# Antibody variants against an S1 motif domain

The target was the S1 motif domain of polyribonucleotide nucleotidyltransferase from Aquifex aeolicus.

Target sequence: GAVYKGTITRVEPYGVFVELWPGKIGLLHVSKMAEPVRSATEKYKVGEEIIVKVLDLDELGRPRFTTIGIE

Starting antibody Fv, numbered sequentially along each chain: VH: EVQLVESGGGLVQPGGSLRLSCAASGFTLSKGWMNWVRQAPGKGLEWVGEILAYKPNITTHYAESVKGRFTISRDDSKNSLYLQMNSLKTEDTAVYYCARVDLSLRVDDSGKDYSDPWGQGTTVTVSS VL: DIVMTQTPLSLSVTPGQPASISCKSSQSLVEGAGVIYLNWVLQKPGQSPQRLIYELSKRLSGVPDRFSGSGSGTDFTLKISRVEAEDVGVYYCMQSLELLTFGQGTKLEIK

Folding the sequences together gives this model.
């Protein structure tokens, strides 16, 4: 549930990868974005700063993010 | 209570036009992945098109069978969705539903209230 | 467009017995993060459609646990462990990976 400011390091159609600090990268999936998009490439670019909330961790301990409820 | 209500259906001749409306209540329509889906008499469900907003742009997509003839629009001040149907054909005869179909379930802070609303449908009959 | 093919198109079931409906997609519904965008929709007689299952196997709120979805990237199954009279209607698989497409529907009847 914690909120962080991160940097987008990679954009894929299914979501964006957000780095909170060096080596700590997680996924903001399109289904967890406050505004619906067909593809994340329509909304985001590498290098953008973004505020995200941590939902949980995946099997490898990587954070999964949402922007729902932040804006 | 989350609700969608369609209106504007009716009888129209081939080549005519109709505009369907869909009024949303209980949620902000621009935050949803909104769709039109139709069902011809005795047939299955057929997707017609979608509208979603990525600021600053609004994105629409259409089934090939209606592309160029149908236009989806949204009036955020009235929380309403529209389907403008032009150059209507007999094969467009169907019940038309508006529906919010998001990729994943959303749950508000109360833990209750993601619902997958579909309207009750409005009937369009294209016949001479 | 992703073509969705259902079998059977009609199914008659004695109350209390299981039912199984298959759906095949023309291409994988698995997206790059591993989410499978396969949904099941039910339209009861005289009613609007309602989604039962999203993301392959997740039930929407209020959907009984006798409904279960499973599958792979292109082959999917909806199972009803014990069919009840209220389950009659037409079942559609629907993919939401790309522009929505539906299977032909499977009409479930009580014999």
């Amino acid at each position: 549930g914690a909120v962080y400011k991160g940097t987008i390091t990679r954009v894929e159609p299914y979501g964006v990868f957000v780095e909170l600090w060096p080596g700590k990268i997680g996924l903001l999936h399109v289904s967890k974005m406050a505004e619906p998009v067909r593809s994340a490439t329509e909304k985001y670019k590498v290098g953008e700063e973004i505020i995200v909330k941590v939902l949980d961790l995946d099997e490898l301990g990587r954070p999964r993010f949402t922007t729902i409820g932040i804006e | 209570e989350v609700q969608l209500v369609e209106s504007g259906g009716g009888l129209v001749q081939p080549g005519g036009s109709l505009r369907l409306s869909c009024a949303a209540s209980g949620f902000t329509l621009s935050k949803g992945w909104m769709n039109w889906v139709r069902q011809a008499p005795g047939k299955g469900l057929e997707w017609v098109g979608e509208i979603l907003a990525y600021k600053p742009n609004i994105t629409t997509h259409y089934a090939e069978s209606v592309k160029g003839r149908f236009t989806i629009s949204r009036d955020d001040s009235k929380n309403s969705l529209y389907l403008q149907m032009n150059s209507l054909k007999t094969e467009d005869t169907a019940v038309y539903y508006c529906a919010r179909v998001d990729l994943s379930l959303r749950v508000d802070d109360s833990g209750k209230d993601y619902s997958d609303p579909w309207g009750q449908g409005t009937t369009v009959t294209v016949s001479s | 467009d992703i073509v969705m093919t259902q079998t059977p198109l009609s199914l008659s079931v004695t109350p209390g017995q299981p039912a199984s409906i298959s759906c095949k997609s023309s291409q994988s519904l698995v997206e790059g993060a591993g989410v499978i965008y396969l949904n099941w929709v039910l339209q009861k007689p005289g009613q609007s459609p309602q989604r039962l299952i999203y993301e392959l196997s997740k039930r929407l709120s209020g959907v009984p646990d006798r409904f279960s979805g499973s599958g792979s990237g292109t082959d999917f199954t909806l199972k009803i462990s014990r069919v009840e009279a209220e389950d009659v209607g037409v079942y559609y698989c629907m993919q939401s990976l790309e522009l929505l497409t539906f299977g032909q529907g499977t009409k479930l009847e009580i014999k």

All structures and binding outcomes here came from computational predictions, not measurements.

## 1. H:A53L + H:R106F

We began with two heavy-chain substitutions (H: and L: mark the antibody's chains; target residues have no prefix). H:A53 grazed E35, while H:R106, in CDR-H3, hydrogen-bonded to the backbone of M33 and A34 and rested against I68.

The variant scored below the start, which remained the working design. No reliable complex emerged, and neither substitution could be blamed individually.

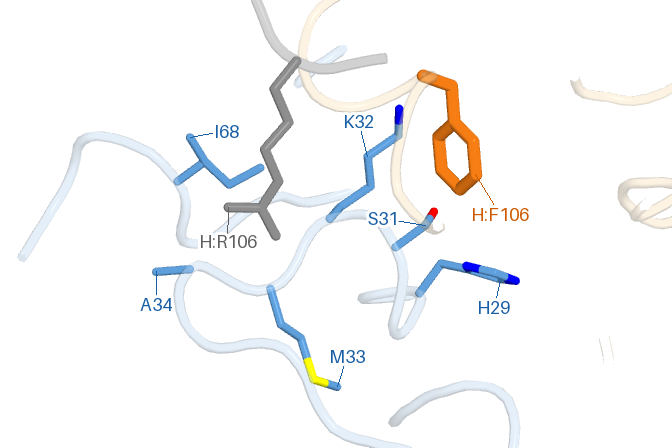
H:R106F overlaid on the earlier pose near M33, A34 and I68, with the old side chain gray, the new one orange and target residues blue. Each close-up shows one of several predicted models, with close polar atoms joined by dashes; the description keeps to bonds found in a majority of the models.

## 2. H:K55H + L:Y37F

H:K55 lightly touched E35, and L:Y37 brushed the target's H29 and V30. Computed binding went down. The variant could not be placed with confidence, leaving the cause open.

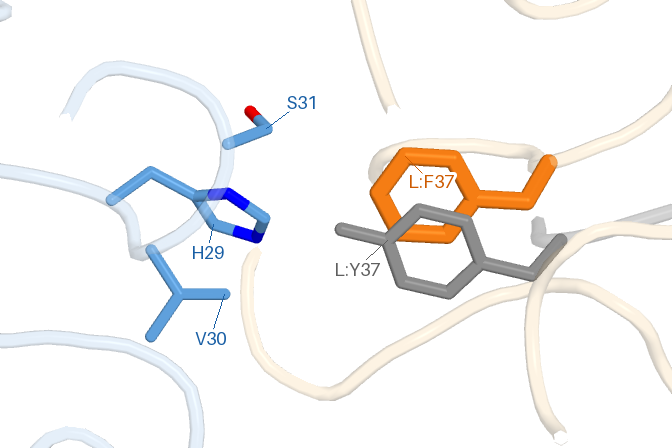
L:Y37F beside target residues H29, V30 and S31.

## 3. H:W33F + H:S104G

In CDR-H1, H:W33 lay against the target loop of P36, V37 and R38. In CDR-H3, H:S104 just reached S31 and K32.

This pair was predicted to be advantageous and entered the working design. Phenylalanine kept the same partners, and glycine grazed only S31. Elsewhere, H:L52 gained packing against R38, while L:E31 lost its packing against Y14. Smaller residues may have eased the fit, though this comparison could not divide the credit.

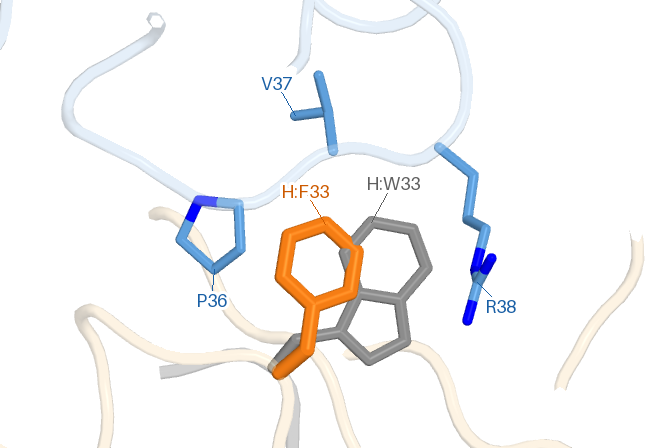
H:W33F with P36, V37 and R38.

## 4. L:L100N

What about a CDR-L3 residue with no consistent target contact? Replacing L:L100 sent computed binding sharply down and left the binding mode uncertain. Perhaps leucine supported the antibody's own loops in a way that polar asparagine could not.

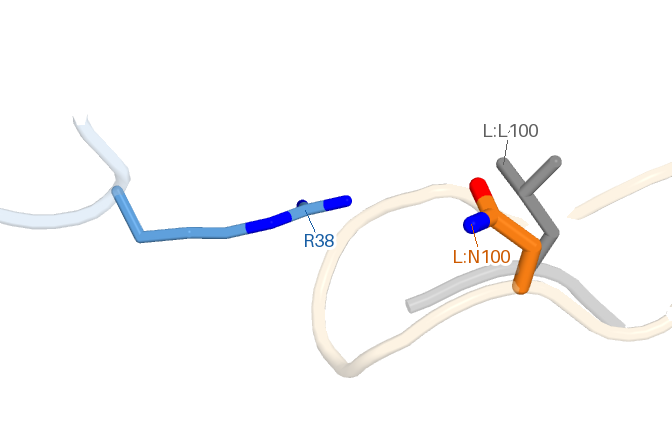
L:L100N overlaid on the earlier pose near R38.

## 5. L:E31D

L:E31, in CDR-L1, leaned on and hydrogen-bonded to H29 in a target strand. The aspartate variant scored far above the working design and replaced it.

L:D31 kept the hydrogen bond and packed against Y14. L:Y37 now also hydrogen-bonded to that histidine, although H:L52 lost its packing against R38. The shorter acid probably let the loop settle closer without changing its charge.

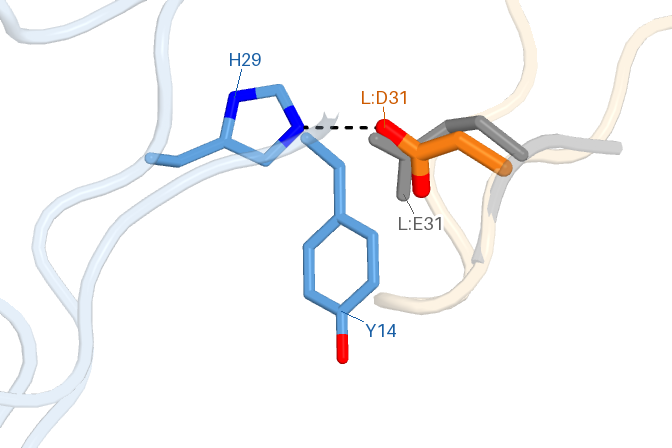
L:E31D with the target's Y14 and H29.

## 6. L:A33Y

Nearby, L:A33 sat against Y14. Tyrosine here was expected to hurt. It reached the target's L27 and H29 as well as Y14, so more contact did not mean a better design; its bulk may have strained the fit.

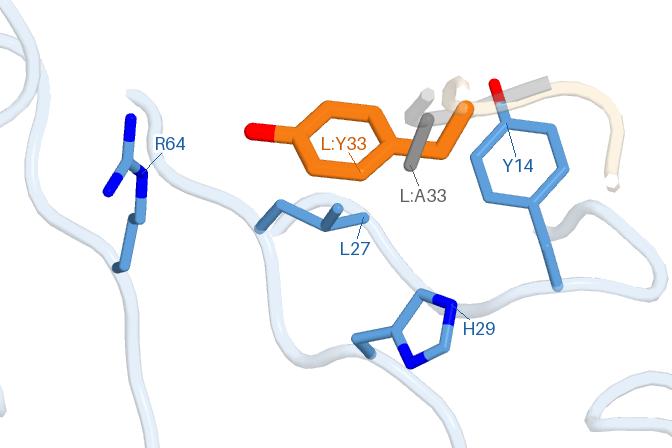
L:A33Y among target residues Y14, L27, H29 and R64.

## 7. H:S30N

Back in CDR-H1, H:S30 skimmed P36. With asparagine, computed binding fell. The new residue had no lasting target contact, but so small a loss hardly explained the result.

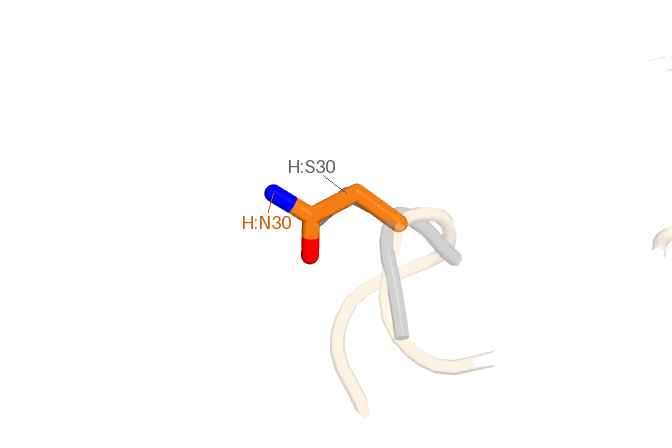
H:S30N, with no target residue close enough to show.

## 8. H:G32S

H:G32 also made only glancing contact with P36. Serine was predicted to be severely damaging. That contact survived, but the antibody shifted on the target, suggesting that the loop depended on glycine's small size or backbone freedom.

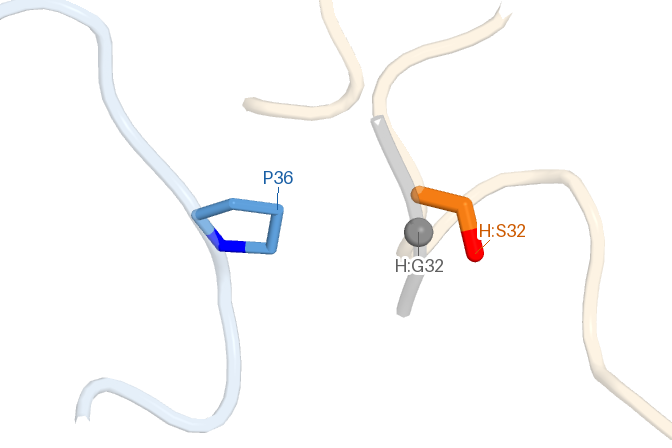
H:G32S next to P36.

## 9. H:K31M

Between those positions, H:K31 brushed A34 and P36. The methionine variant scored far below the working design. Losing the positive charge may have mattered, although no dependable structure was available to check.

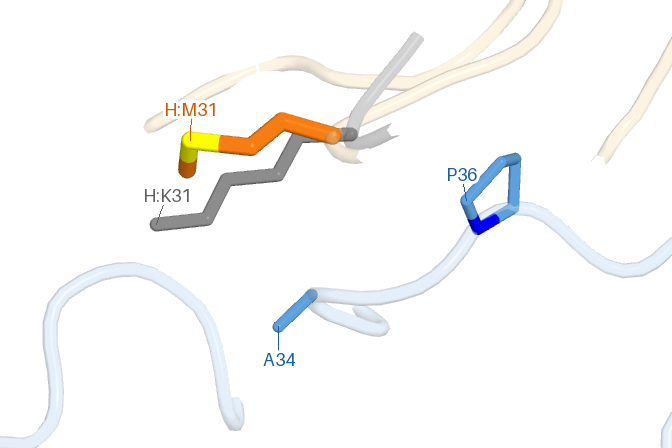
H:K31M overlaid on the earlier pose beside A34 and P36.

## 10. H:R106Q

We returned to the arginine that held the backbone of M33 and A34 and lay against I68. Glutamine was predicted to be damaging.

It lost those hydrogen bonds and only grazed I68, while L:K58 came near the similarly charged K32. Glutamine was probably too short to stand in for arginine.

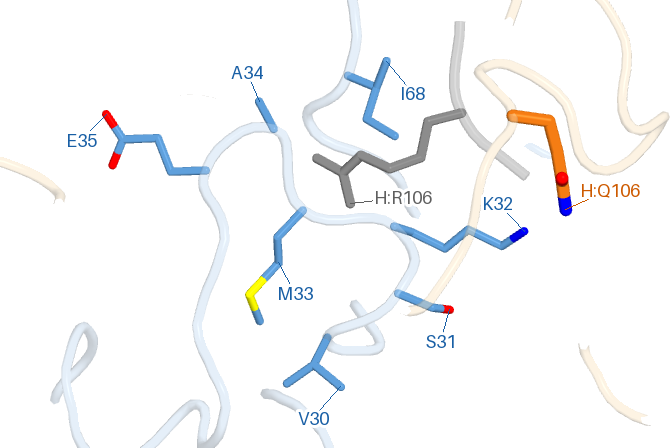
H:R106Q with the V30 to E35 stretch and I68.

## 11. H:A53V

In CDR-H2, H:A53 now lightly touched P36. Computed binding went down with valine. It found no steady partner, and H:L103 lost its packing against S31, hinting that the effect spread to another loop.

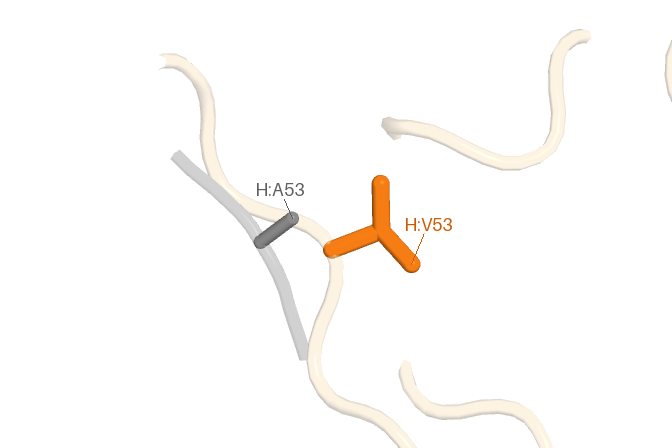
H:A53V, with no target residue within drawing range.

## 12. L:Y37K

L:Y37 hydrogen-bonded to the target's H29 in the working design. Lysine was expected to hurt badly. The modelled complex was unreliable, but a flexible, charged chain plausibly made a poor replacement for a hydroxyl held on a rigid ring.

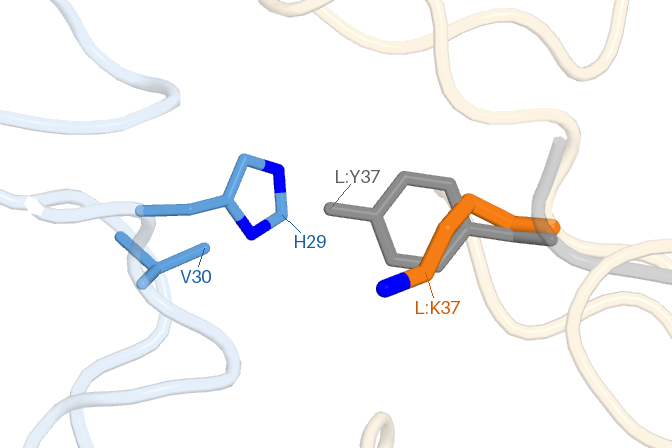
L:Y37K overlaid on the earlier pose near the target's H29 and V30.

## 13. L:G32Y

L:G32 scarcely reached Y14. The tyrosine variant scored below the working design. Its ring did pack against Y14, but that apparently failed to repay the cost of replacing glycine.

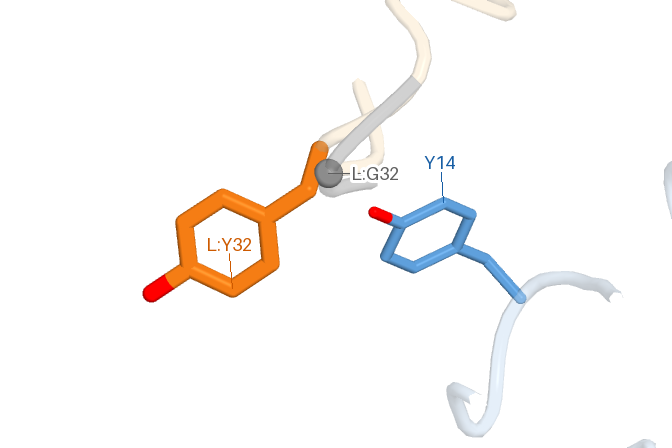
L:G32Y beside Y14.

## 14. L:G32W

And tryptophan at that same glycine, on the edge of Y14? Computed binding dropped steeply.

This ring also met Y14, but L:D31 lost its packing there, and H:R106 lost its hydrogen bond to A34. The larger ring seemed to disturb both chains' contacts.

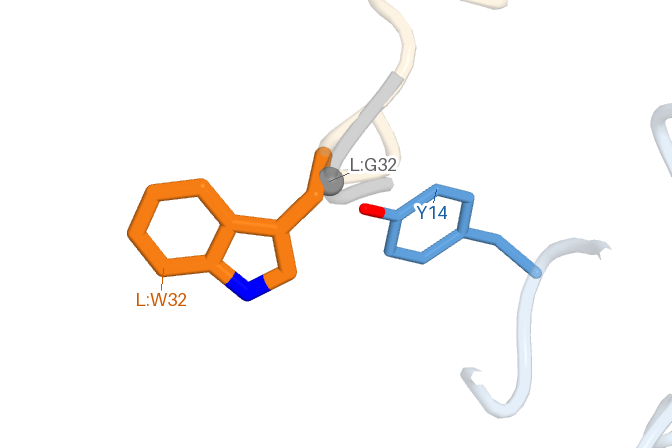
L:G32W beside Y14.

## 15. L:S96D

In CDR-L3, L:S96 made marginal contact with R38. Aspartate was expected to help, and it was carried forward.

L:D96 formed a backbone-mediated hydrogen bond with R38, and H:L52 regained its packing against that arginine. Extra negative charge may have suited this positive spot, though the aspartate made no salt bridge.

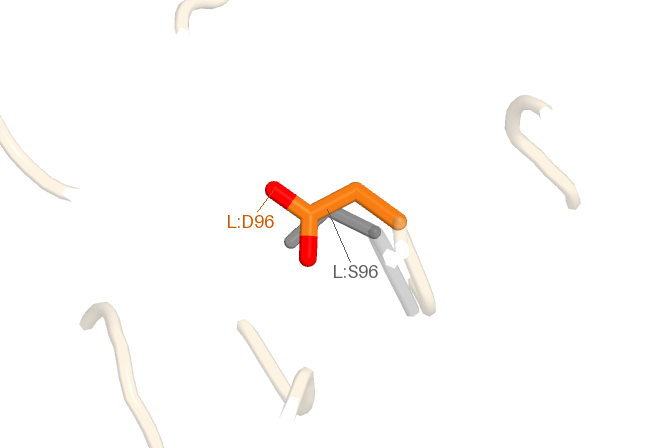
L:S96D, shown without target residues.

## 16. H:F33W

This substitution restored the starting residue where H:F33 covered P36, V37 and R38. The variant scored below the working design, so phenylalanine stayed.

Tryptophan touched the same residues, leaving the reason unclear. Still, with H:G104 unchanged, the comparison showed a preference for phenylalanine itself.

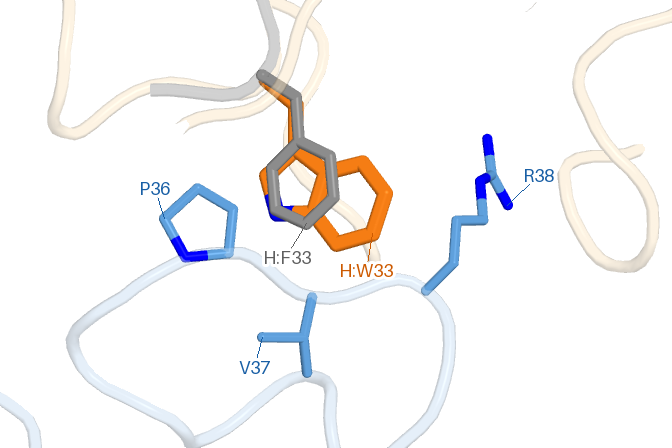
H:F33W with P36, V37 and R38.

## 17. H:L105F

H:L105, in CDR-H3, had no regular target partner. Phenylalanine was predicted to be tolerated, with no clear gain, and leucine was kept. The ring merely brushed K32, presumably too lightly to matter.

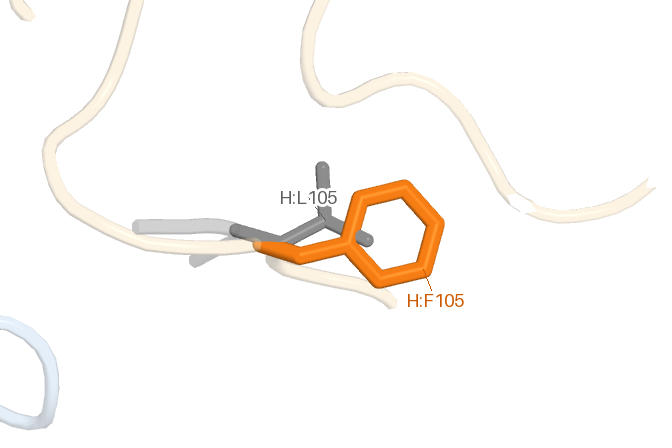
H:L105F, with no target residue near enough to draw.

## 18. H:A53I

H:A53 still grazed P36. With isoleucine, computed binding was essentially unchanged, and alanine stayed. Isoleucine kept the faint contact that valine had lost, though this hardly explained why such similar residues fared differently.

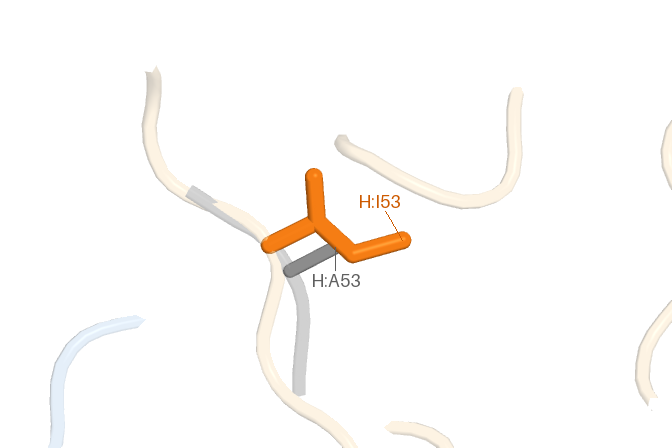
H:A53I, shown without target residues.

## The resulting design

The best design was variant 15, carrying H:W33F + H:S104G + L:E31D + L:S96D. It scored far above the start, and its interface was predicted with confidence.

Final sequence: VH: EVQLVESGGGLVQPGGSLRLSCAASGFTLSKGFMNWVRQAPGKGLEWVGEILAYKPNITTHYAESVKGRFTISRDDSKNSLYLQMNSLKTEDTAVYYCARVDLGLRVDDSGKDYSDPWGQGTTVTVSS VL: DIVMTQTPLSLSVTPGQPASISCKSSQSLVDGAGVIYLNWVLQKPGQSPQRLIYELSKRLSGVPDRFSGSGSGTDFTLKISRVEAEDVGVYYCMQDLELLTFGQGTKLEIK

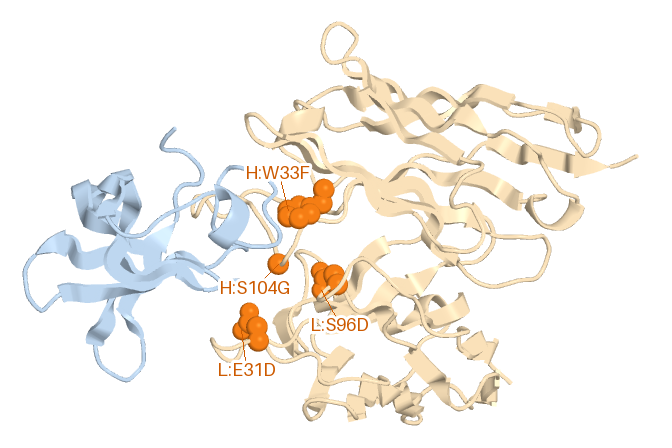
The whole final complex, with the target pale blue, the antibody pale orange and side chains differing from the start as orange spheres.

## What this target wanted from a binder

Around P36, V37 and R38, the predictions favored aromatic packing with acids nearby. H:F33 was preferred to tryptophan, while R38 received a salt bridge from H:E50, packing from H:L52 and a backbone-mediated hydrogen bond with L:D96. H:Y54 lay against E35 and V37 and hydrogen-bonded to E42. H:E50, H:L52 and H:Y54 were never varied, and H:S104G was never tested alone.

At the target's Y14 and H29, they favored a compact CDR-L1: the short acid L:D31 and the tyrosine L:Y37 for hydrogen bonds, small residues at L:G32 and L:A33, and L:V35 resting against the histidine.

Elsewhere, they favored long, basic side chains. H:R106 reached the backbone of M33 and A34, and H:K31 formed a salt bridge with E71 in the final model. H:L103 added packing against V30 and S31.

The predictions argued against adding aromatic bulk beside Y14, replacing glycine at H:G32 or L:G32, and putting asparagine at H:S30 or L:L100. Several of the largest computed losses came at residues that hardly touched the target, so light contact was no sign that a position was free to change.